# A minibinder on the surface of an Mth938-like domain

The surface covered by this 72-residue minibinder centred on one helix of its target, an Mth938-like domain-containing protein from Hyphomicrobiales, and extended onto neighbouring strands and loops. All structures and binding outcomes described here were predicted by computer rather than measured.

Target sequence: MSFSEDERHLPGRFAIDAYGDGGFRFGDLSHRGSLLALPSGMWAWRCGSPTDLDAAAFERVLQEAEAIDTLLIGTGADLAPLKRDLRQALREAGMVVEVMATGAAARTWNVLIAEERRVAAALLAVA

Starting binder: MTEEEKRRYFERMVARLSPFLKGFHRAFVGLGVSLRTRTIVVEKLLKAKSEAEAVAVGQYFLRLFEREAAAR

Structure prediction before any mutation:
Amino acid sequence: MSFSEDERHLPGRFAIDAYGDGGFRFGDLSHRGSLLALPSGMWAWRCGSPTDLDAAAFERVLQEAEAIDTLLIGTGADLAPLKRDLRQALREAGMVVEVMATGAAARTWNVLIAEERRVAAALLAVA
Amino acid sequence: MTEEEKRRYFERMVARLSPFLKGFHRAFVGLGVSLRTRTIVVEKLLKAKSEAEAVAVGQYFLRLFEREAAAR
């Protein structure tokens, strides 16, 4: 079993149909682990908990920041704060940063893509 | 669905919201949010796994729609 953050990528943006049991369902797929939903598509994400959220974890987000107005960050089962320097770096890249529990973030993502907004989501998996 | 069927469907969904969550619906109407957009948001409020999740979603969209209304 491999957990490379670049191992799984699905071009396109999809509604998240379900979350829980350590993963997400979208399209016809069951995805294990955390998820980056970006303008370039749905990507596996290496983070497992709020303590893993550092600048390196957001490298791909930052590479696509010109295409992103709003970044949703789902911090797991409960809302967890971001470190100030990380939040500042993301804002300095031009994104509005919204932090919430993963479930709320996934549902917010679904609305925003249905409205064709320039949104990305970085979602920690939950049980 | 016809527009009348969409409106009726939306009203049935709103009726299922808790009293607190109905407050979001009324605010969205007052801000001029379209029937389509209100329907999508209310669907997500009803699918939330908890009241806390629904509140977080509702609060986000209230802030978003308030900002957009103010910009016009």

The target helix presented Ala104, Thr108, Val111 and Leu112, bordered by the charges of Arg107 and Glu115. The binder met it with its third and fourth helices and the loop between them. Each step changed the current lead, meaning the best binder so far.

## Contacts along the target helix

The first step put leucine in place of Lys47 and glycine in place of Lys49. Lys47, ending the third helix, had hydrogen-bonded through its backbone to target Arg107, while Lys49, in the loop, had rested on target Tyr19 and bonded to its backbone. In the prediction, the pair appeared to compromise binding severely and was dropped. No reliable pose emerged, though losing the Tyr19 contact or loosening the loop could have been responsible.

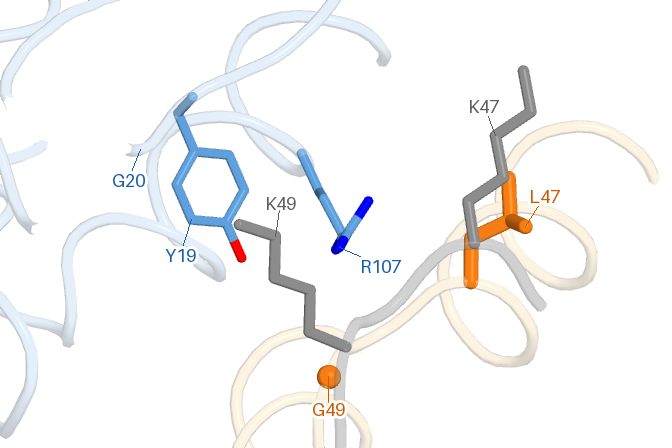
Glycine in place of Lys49 and leucine in place of Lys47, with old side chains gray, new ones orange, and target Tyr19, Gly20 and Arg107 blue. Dashes in these pictures mark polar contacts in a single prediction; the discussion ignores those that don't recur across predictions.

Next came lysine in place of both Arg36 and Leu64. Arg36, on the third helix, had bonded to the backbone of target Ala114 and paired with Glu115; Leu64, on the fourth, had grazed target Leu112 and Arg117. The computed verdict was a greatly impaired binder, with no dependable placement. Lysine may have lacked arginine's hydrogen-bonding reach at one site or been repelled by Arg117 at the other.

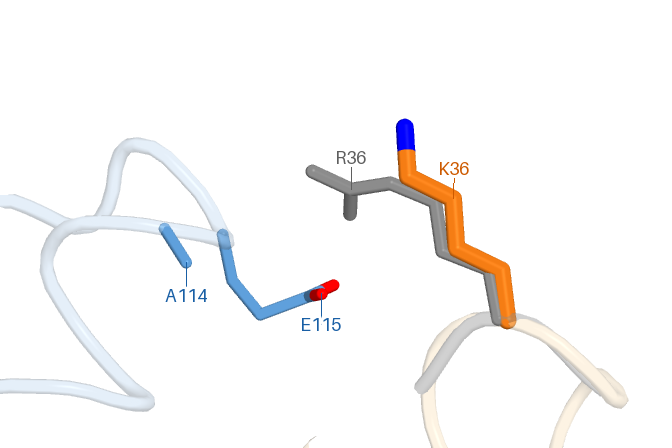
Lysine in place of Arg36, overlaid on the earlier pose beside target Ala114 and Glu115.

Valine in place of Phe61 altered a fourth-helix residue that had lain across target Thr108, Val111 and Leu112. Predicted binding was much weakened relative to the current lead. The complex could not be modelled confidently, but valine was probably too short to cover this largely nonpolar patch.

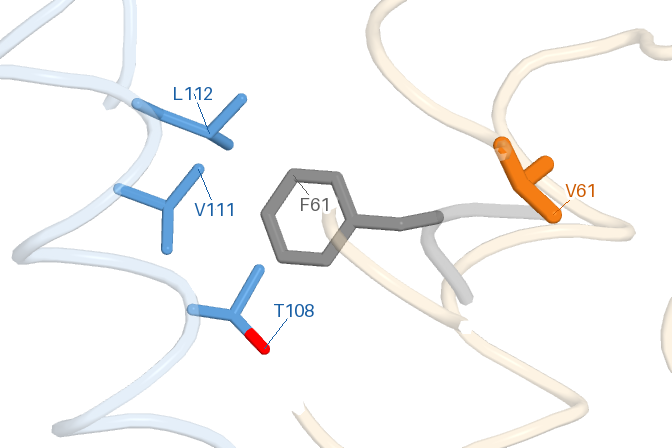
Valine in place of Phe61, with target Thr108, Val111 and Leu112.

Tryptophan in place of Lys44 came with glutamine in place of Glu53. Lys44, on the third helix, had touched target Asn110 and Val111. Glu53, on the fourth, had bonded to target Tyr19, rested on Gly103 and Ala104, and formed a salt bridge with Arg107. Far weaker binding was computed, without a trustworthy pose. Either the added bulk or the lost charge might have accounted for it.

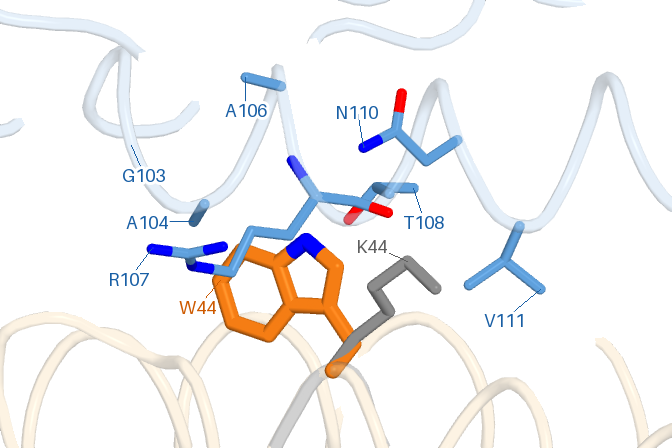
Tryptophan in place of Lys44, overlaid on the earlier pose near target Arg107, Asn110 and Val111.

Asparagine in place of Glu68 changed the fourth-helix partner in a salt bridge with target Arg117. Incorporating it was predicted to reduce affinity sharply, so the starting design remained the current lead. The pose was uncertain, but a shorter, neutral side chain presumably could not replace the ion pair.

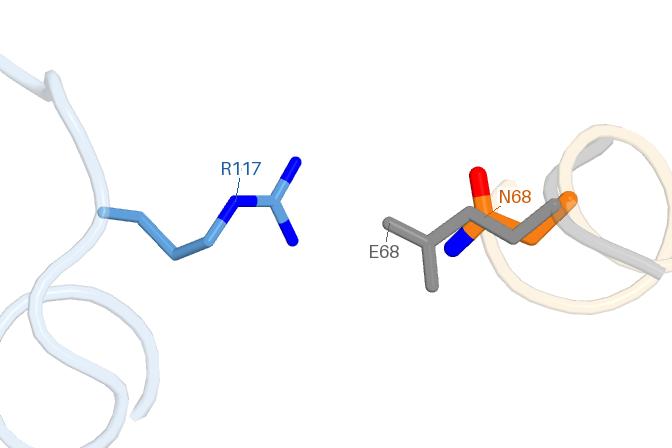
Asparagine in place of Glu68, with target Arg117.

## The target strand and the surroundings of its Arg107

The following step put leucine in place of Ile40 and valine in place of Tyr60. Ile40, on the third helix, had touched target Val111 and Ala114; Tyr60, on the fourth, had spanned target Glu98, Met100, Thr108 and Leu112. As modelled, the pair appeared to boost binding greatly, and both changes entered the current lead.

Leu40 met target Val111 and Glu115, while Val60 kept only Glu98 and Met100. Binder Arg67 gained contact with target Val96 and a salt bridge to Glu98, and binder Lys44 shifted from target Asn110 to Arg107. Removing tyrosine's hydroxyl from mostly nonpolar surroundings may have helped, but neither change was tested alone.

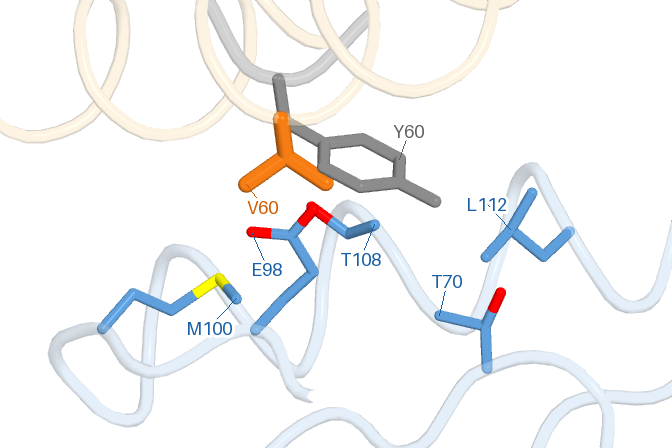
Valine in place of Tyr60, with target Glu98, Met100, Thr108 and Leu112.

Glutamate in place of Lys44 reversed the charge of a residue then lying against target Arg107 and Val111. The predicted verdict was a much improved binder, which became the current lead. Glu44 formed a salt bridge with target Arg107 and a hydrogen bond with Asn110, while binder Leu40, Val41 and Lys47 gained contacts along the target helix. Relief of repulsion between lysine and arginine probably contributed, along with the new polar contacts.

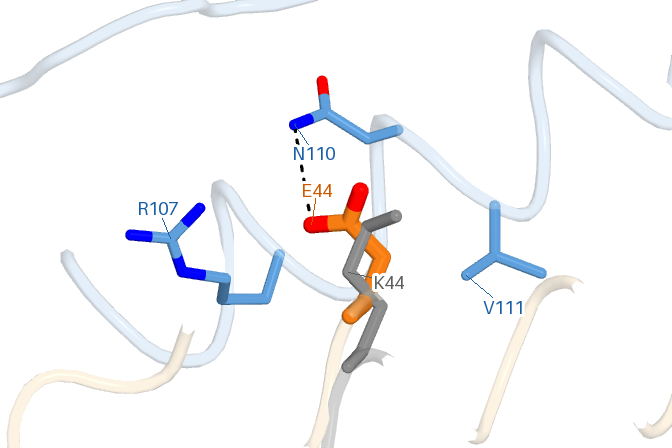
Glutamate in place of Lys44, with target Arg107, Asn110 and Val111.

## The binder's loops and the interface margins

Valine in place of Lys49 accompanied tryptophan in place of Val57. Lys49 had engaged target Tyr19, and Val57, on the fourth helix, had touched target Ala104 and Arg107. Modelled binding was greatly weakened relative to the current lead. Trp57 hydrogen-bonded to target Thr108 and the Ala104 backbone, but Val49 made no lasting contact and binder Glu44 lost target Asn110. The large ring may have displaced its neighbours, or the loop contact may have been missed.

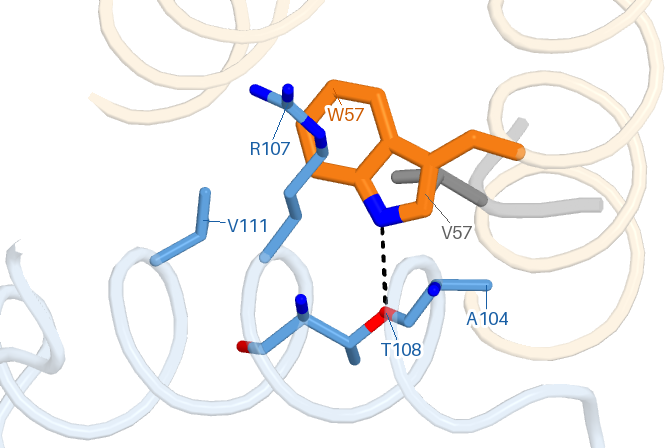
Tryptophan in place of Val57, with target Ala104, Arg107, Thr108 and Val111.

Proline in place of Ser34, in a loop, and asparagine in place of Glu51, on the fourth helix, replaced residues without persistent target contacts. Essentially unaltered binding was computed, and neither was kept. Both new residues also stayed clear of the target, which probably explained the tolerance, although binder Val57 lost touch with target Arg107.

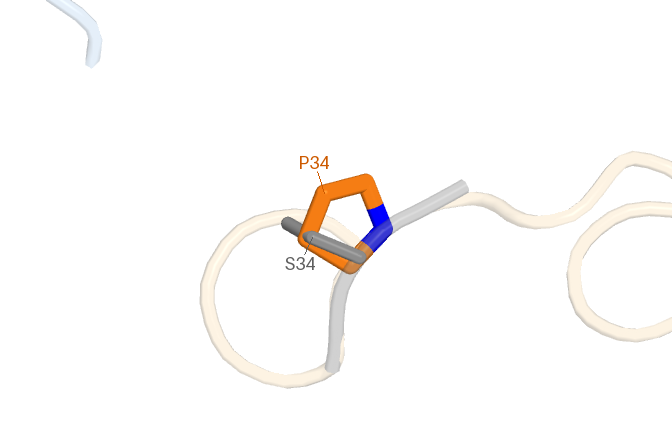
Proline in place of Ser34, with no target residue near enough to show.

Glutamate in place of Phe20, a second-helix residue without steady target contact, was paired with histidine in place of Lys49, the partner of target Tyr19. Incorporating them was predicted to leave affinity about the same, and the current lead stood. Glu20 remained unengaged, while His49 rested on Tyr19 without the backbone hydrogen bond, suggesting that this bond was dispensable.

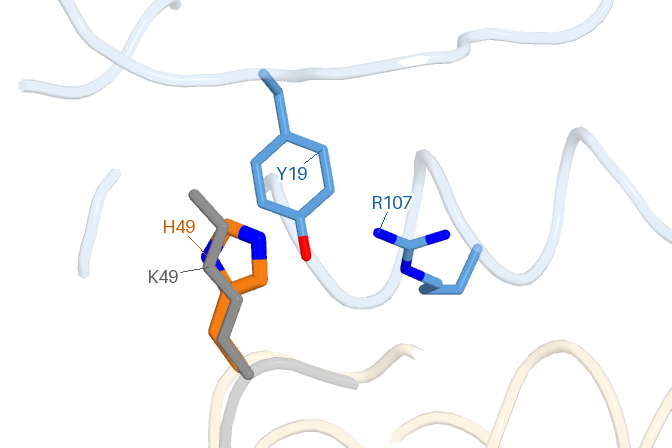
Histidine in place of Lys49, with target Tyr19 and Arg107.

Isoleucine in place of Leu64 reshaped a side chain that had only brushed target Leu112 and Arg117. In the prediction it appeared neutral and was not retained. Ile64 settled against Leu112, apparently too modest a difference to matter.

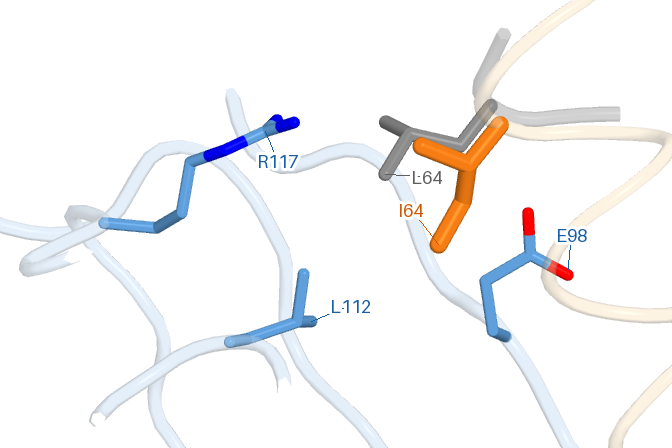
Isoleucine in place of Leu64, with target Glu98, Leu112 and Arg117.

The connecting loop then received tryptophan in place of Ala48, which had skimmed target Arg107, and tyrosine in place of Lys49, which had held target Tyr19. The computed verdict was a severely impaired binder. Trp48 lay against target Gly103 and Arg107, but Tyr49 scarcely reached Tyr19, and the third helix lost contacts with target Asn110, Val111 and Ala114. Added bulk in the loop may have levered that helix out of position.

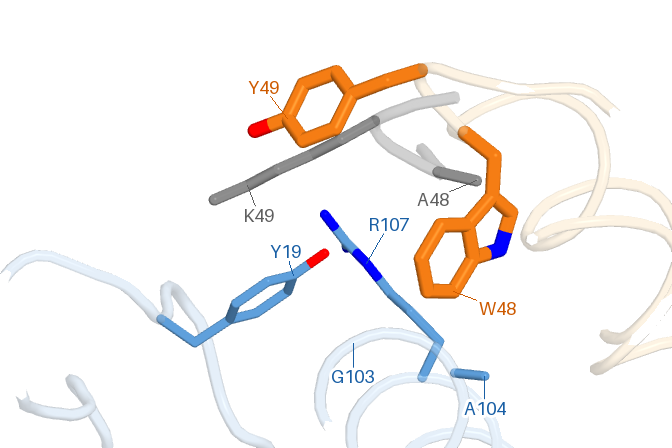
Tryptophan in place of Ala48 and tyrosine in place of Lys49, with target Tyr19, Gly103, Ala104 and Arg107.

## Around target Val111 and Leu112

Glutamine in place of Glu44 removed the charge from a residue that had paired with target Arg107, bonded to Asn110 and touched Val111. Predicted binding was about unchanged relative to the current lead, which kept glutamate. Gln44 preserved the packing and hydrogen bond without the salt bridge. The earlier gain therefore probably owed more to removing lysine's charge and engaging Asn110 than to ion pairing.

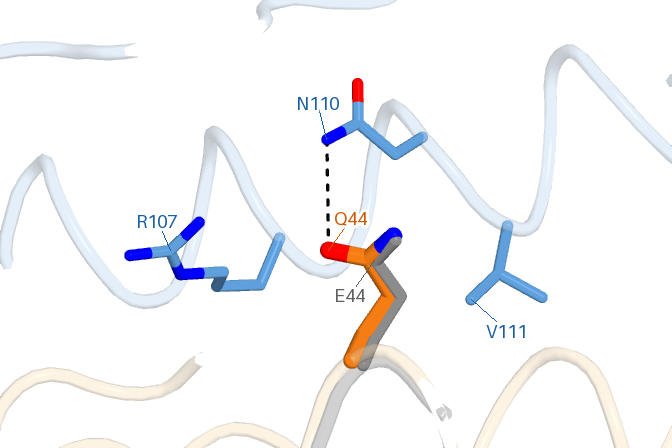
Glutamine in place of Glu44, with target Arg107, Asn110 and Val111.

Tryptophan in place of Phe61 enlarged the ring that had covered target Thr108, Val111 and Leu112. Far weaker binding was computed. Trp61 touched the same residues, so the contacts did not explain the loss. Together with the valine result, it suggested a site with narrow limits on size and shape.

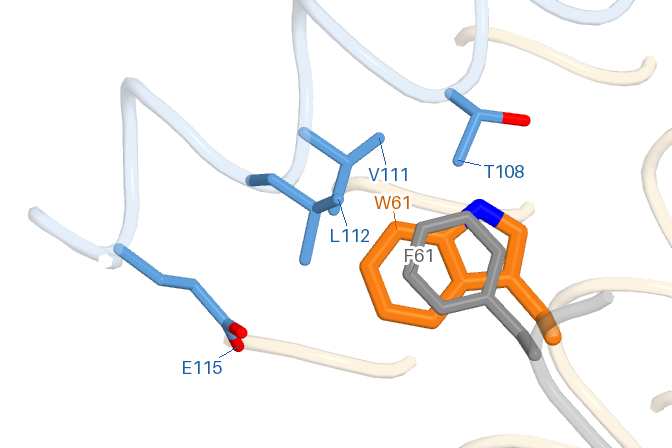
Tryptophan in place of Phe61, with target Thr108, Val111, Leu112 and Glu115.

Leucine in place of Phe10 came with phenylalanine in place of Val60. Phe10, on the first helix, had made no sustained target contact; Val60 had touched target Glu98 and Met100. Incorporating both was predicted to boost affinity, and they were carried forward. Leu10 stayed off the interface, whereas Phe60 kept valine's contacts and added target Leu72, Thr108 and Leu112. A ring filling this site without tyrosine's hydroxyl was a plausible explanation, although the two changes were not separated.

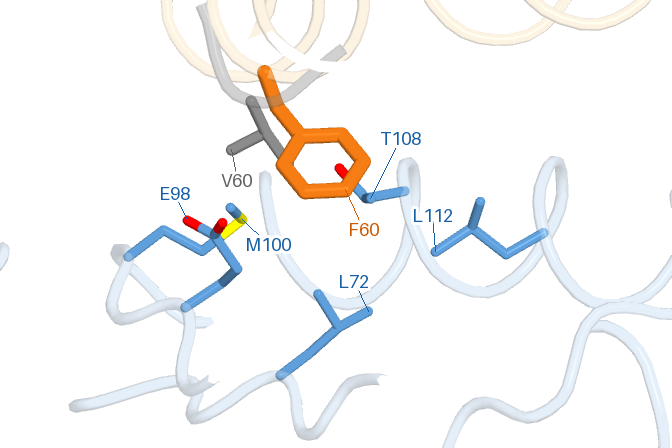
Phenylalanine in place of Val60, with target Leu72, Glu98, Met100, Thr108 and Leu112.

Lysine in place of Leu40 introduced a charge where leucine had met target Val111, Ala114 and Glu115. As modelled, the change appeared neutral, and leucine stayed. Lys40 touched only Ala114, suggesting that broad nonpolar contact was not essential here.

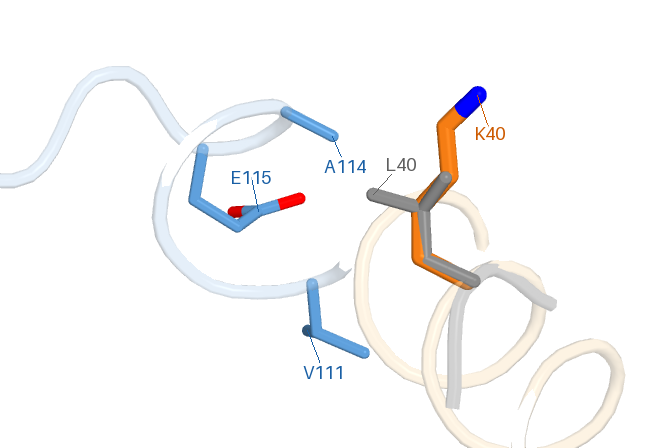
Lysine in place of Leu40, with target Val111, Ala114 and Glu115.

Leucine in place of Val57 was combined with lysine in place of Phe61. Val57 had rested on target Ala104 and Arg107, and Phe61 on target Thr108, Val111 and Leu112. The predicted verdict was an impaired binder. Leu57 moved onto Thr108 and Val111, while Lys61 touched Val111 and paired with target Glu115, close to the like charge of Arg117. Binder Arg36 and Thr37 lost their hold on Glu115. The new salt bridge may thus have come at the expense of existing bonds and nonpolar cover, though Leu57 could have shared responsibility.

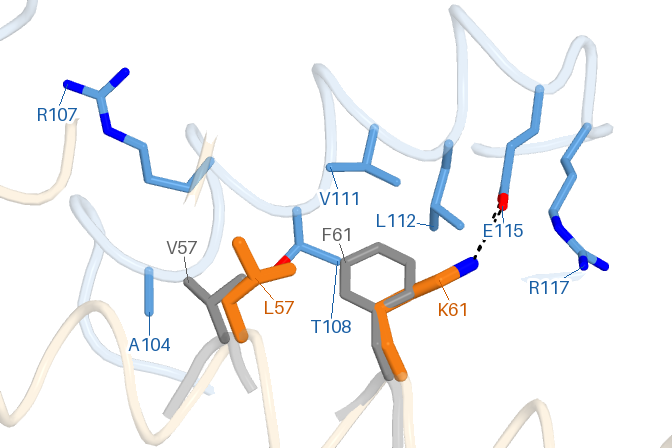
Lysine in place of Phe61 and leucine in place of Val57, with target Thr108, Val111, Leu112, Glu115 and Arg117.

## The interface as a whole

The best design overall differed from the start by Leu10, Leu40, Glu44 and Phe60, and was predicted to bind far better, with a confidently modelled interface.

Final binder: MTEEEKRRYLERMVARLSPFLKGFHRAFVGLGVSLRTRTLVVEELLKAKSEAEAVAVGQFFLRLFEREAAAR

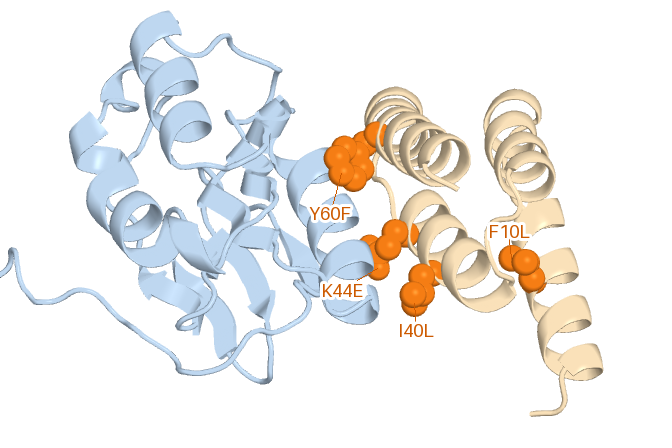
The final complex, with the target pale blue, the binder pale orange and side chains that differ from the start as orange spheres.

At the centre, the predictions favored phenylalanine at binder position 61, covering target Thr108, Val111 and Leu112, over either valine or tryptophan. The preferred design set another phenylalanine at position 60, reaching target Leu72 and Met100. At position 44 they favored glutamate or glutamine, able to bond to target Asn110, over a positive charge beside Arg107.

Around that centre, the favored designs kept binder Glu68 paired with target Arg117. They also kept binder Arg36 and Thr37 on target Glu115, binder Glu53 on target Tyr19 and Arg107, and binder Arg63 on target Glu98, although no step isolated those contributions. Lysine or histidine at position 49 maintained contact with target Tyr19, and positions 40 and 64 allowed some variation. On the less direct evidence of paired changes, the predictions favored avoiding tryptophan at positions 44, 48 and 57, and lysine at position 61.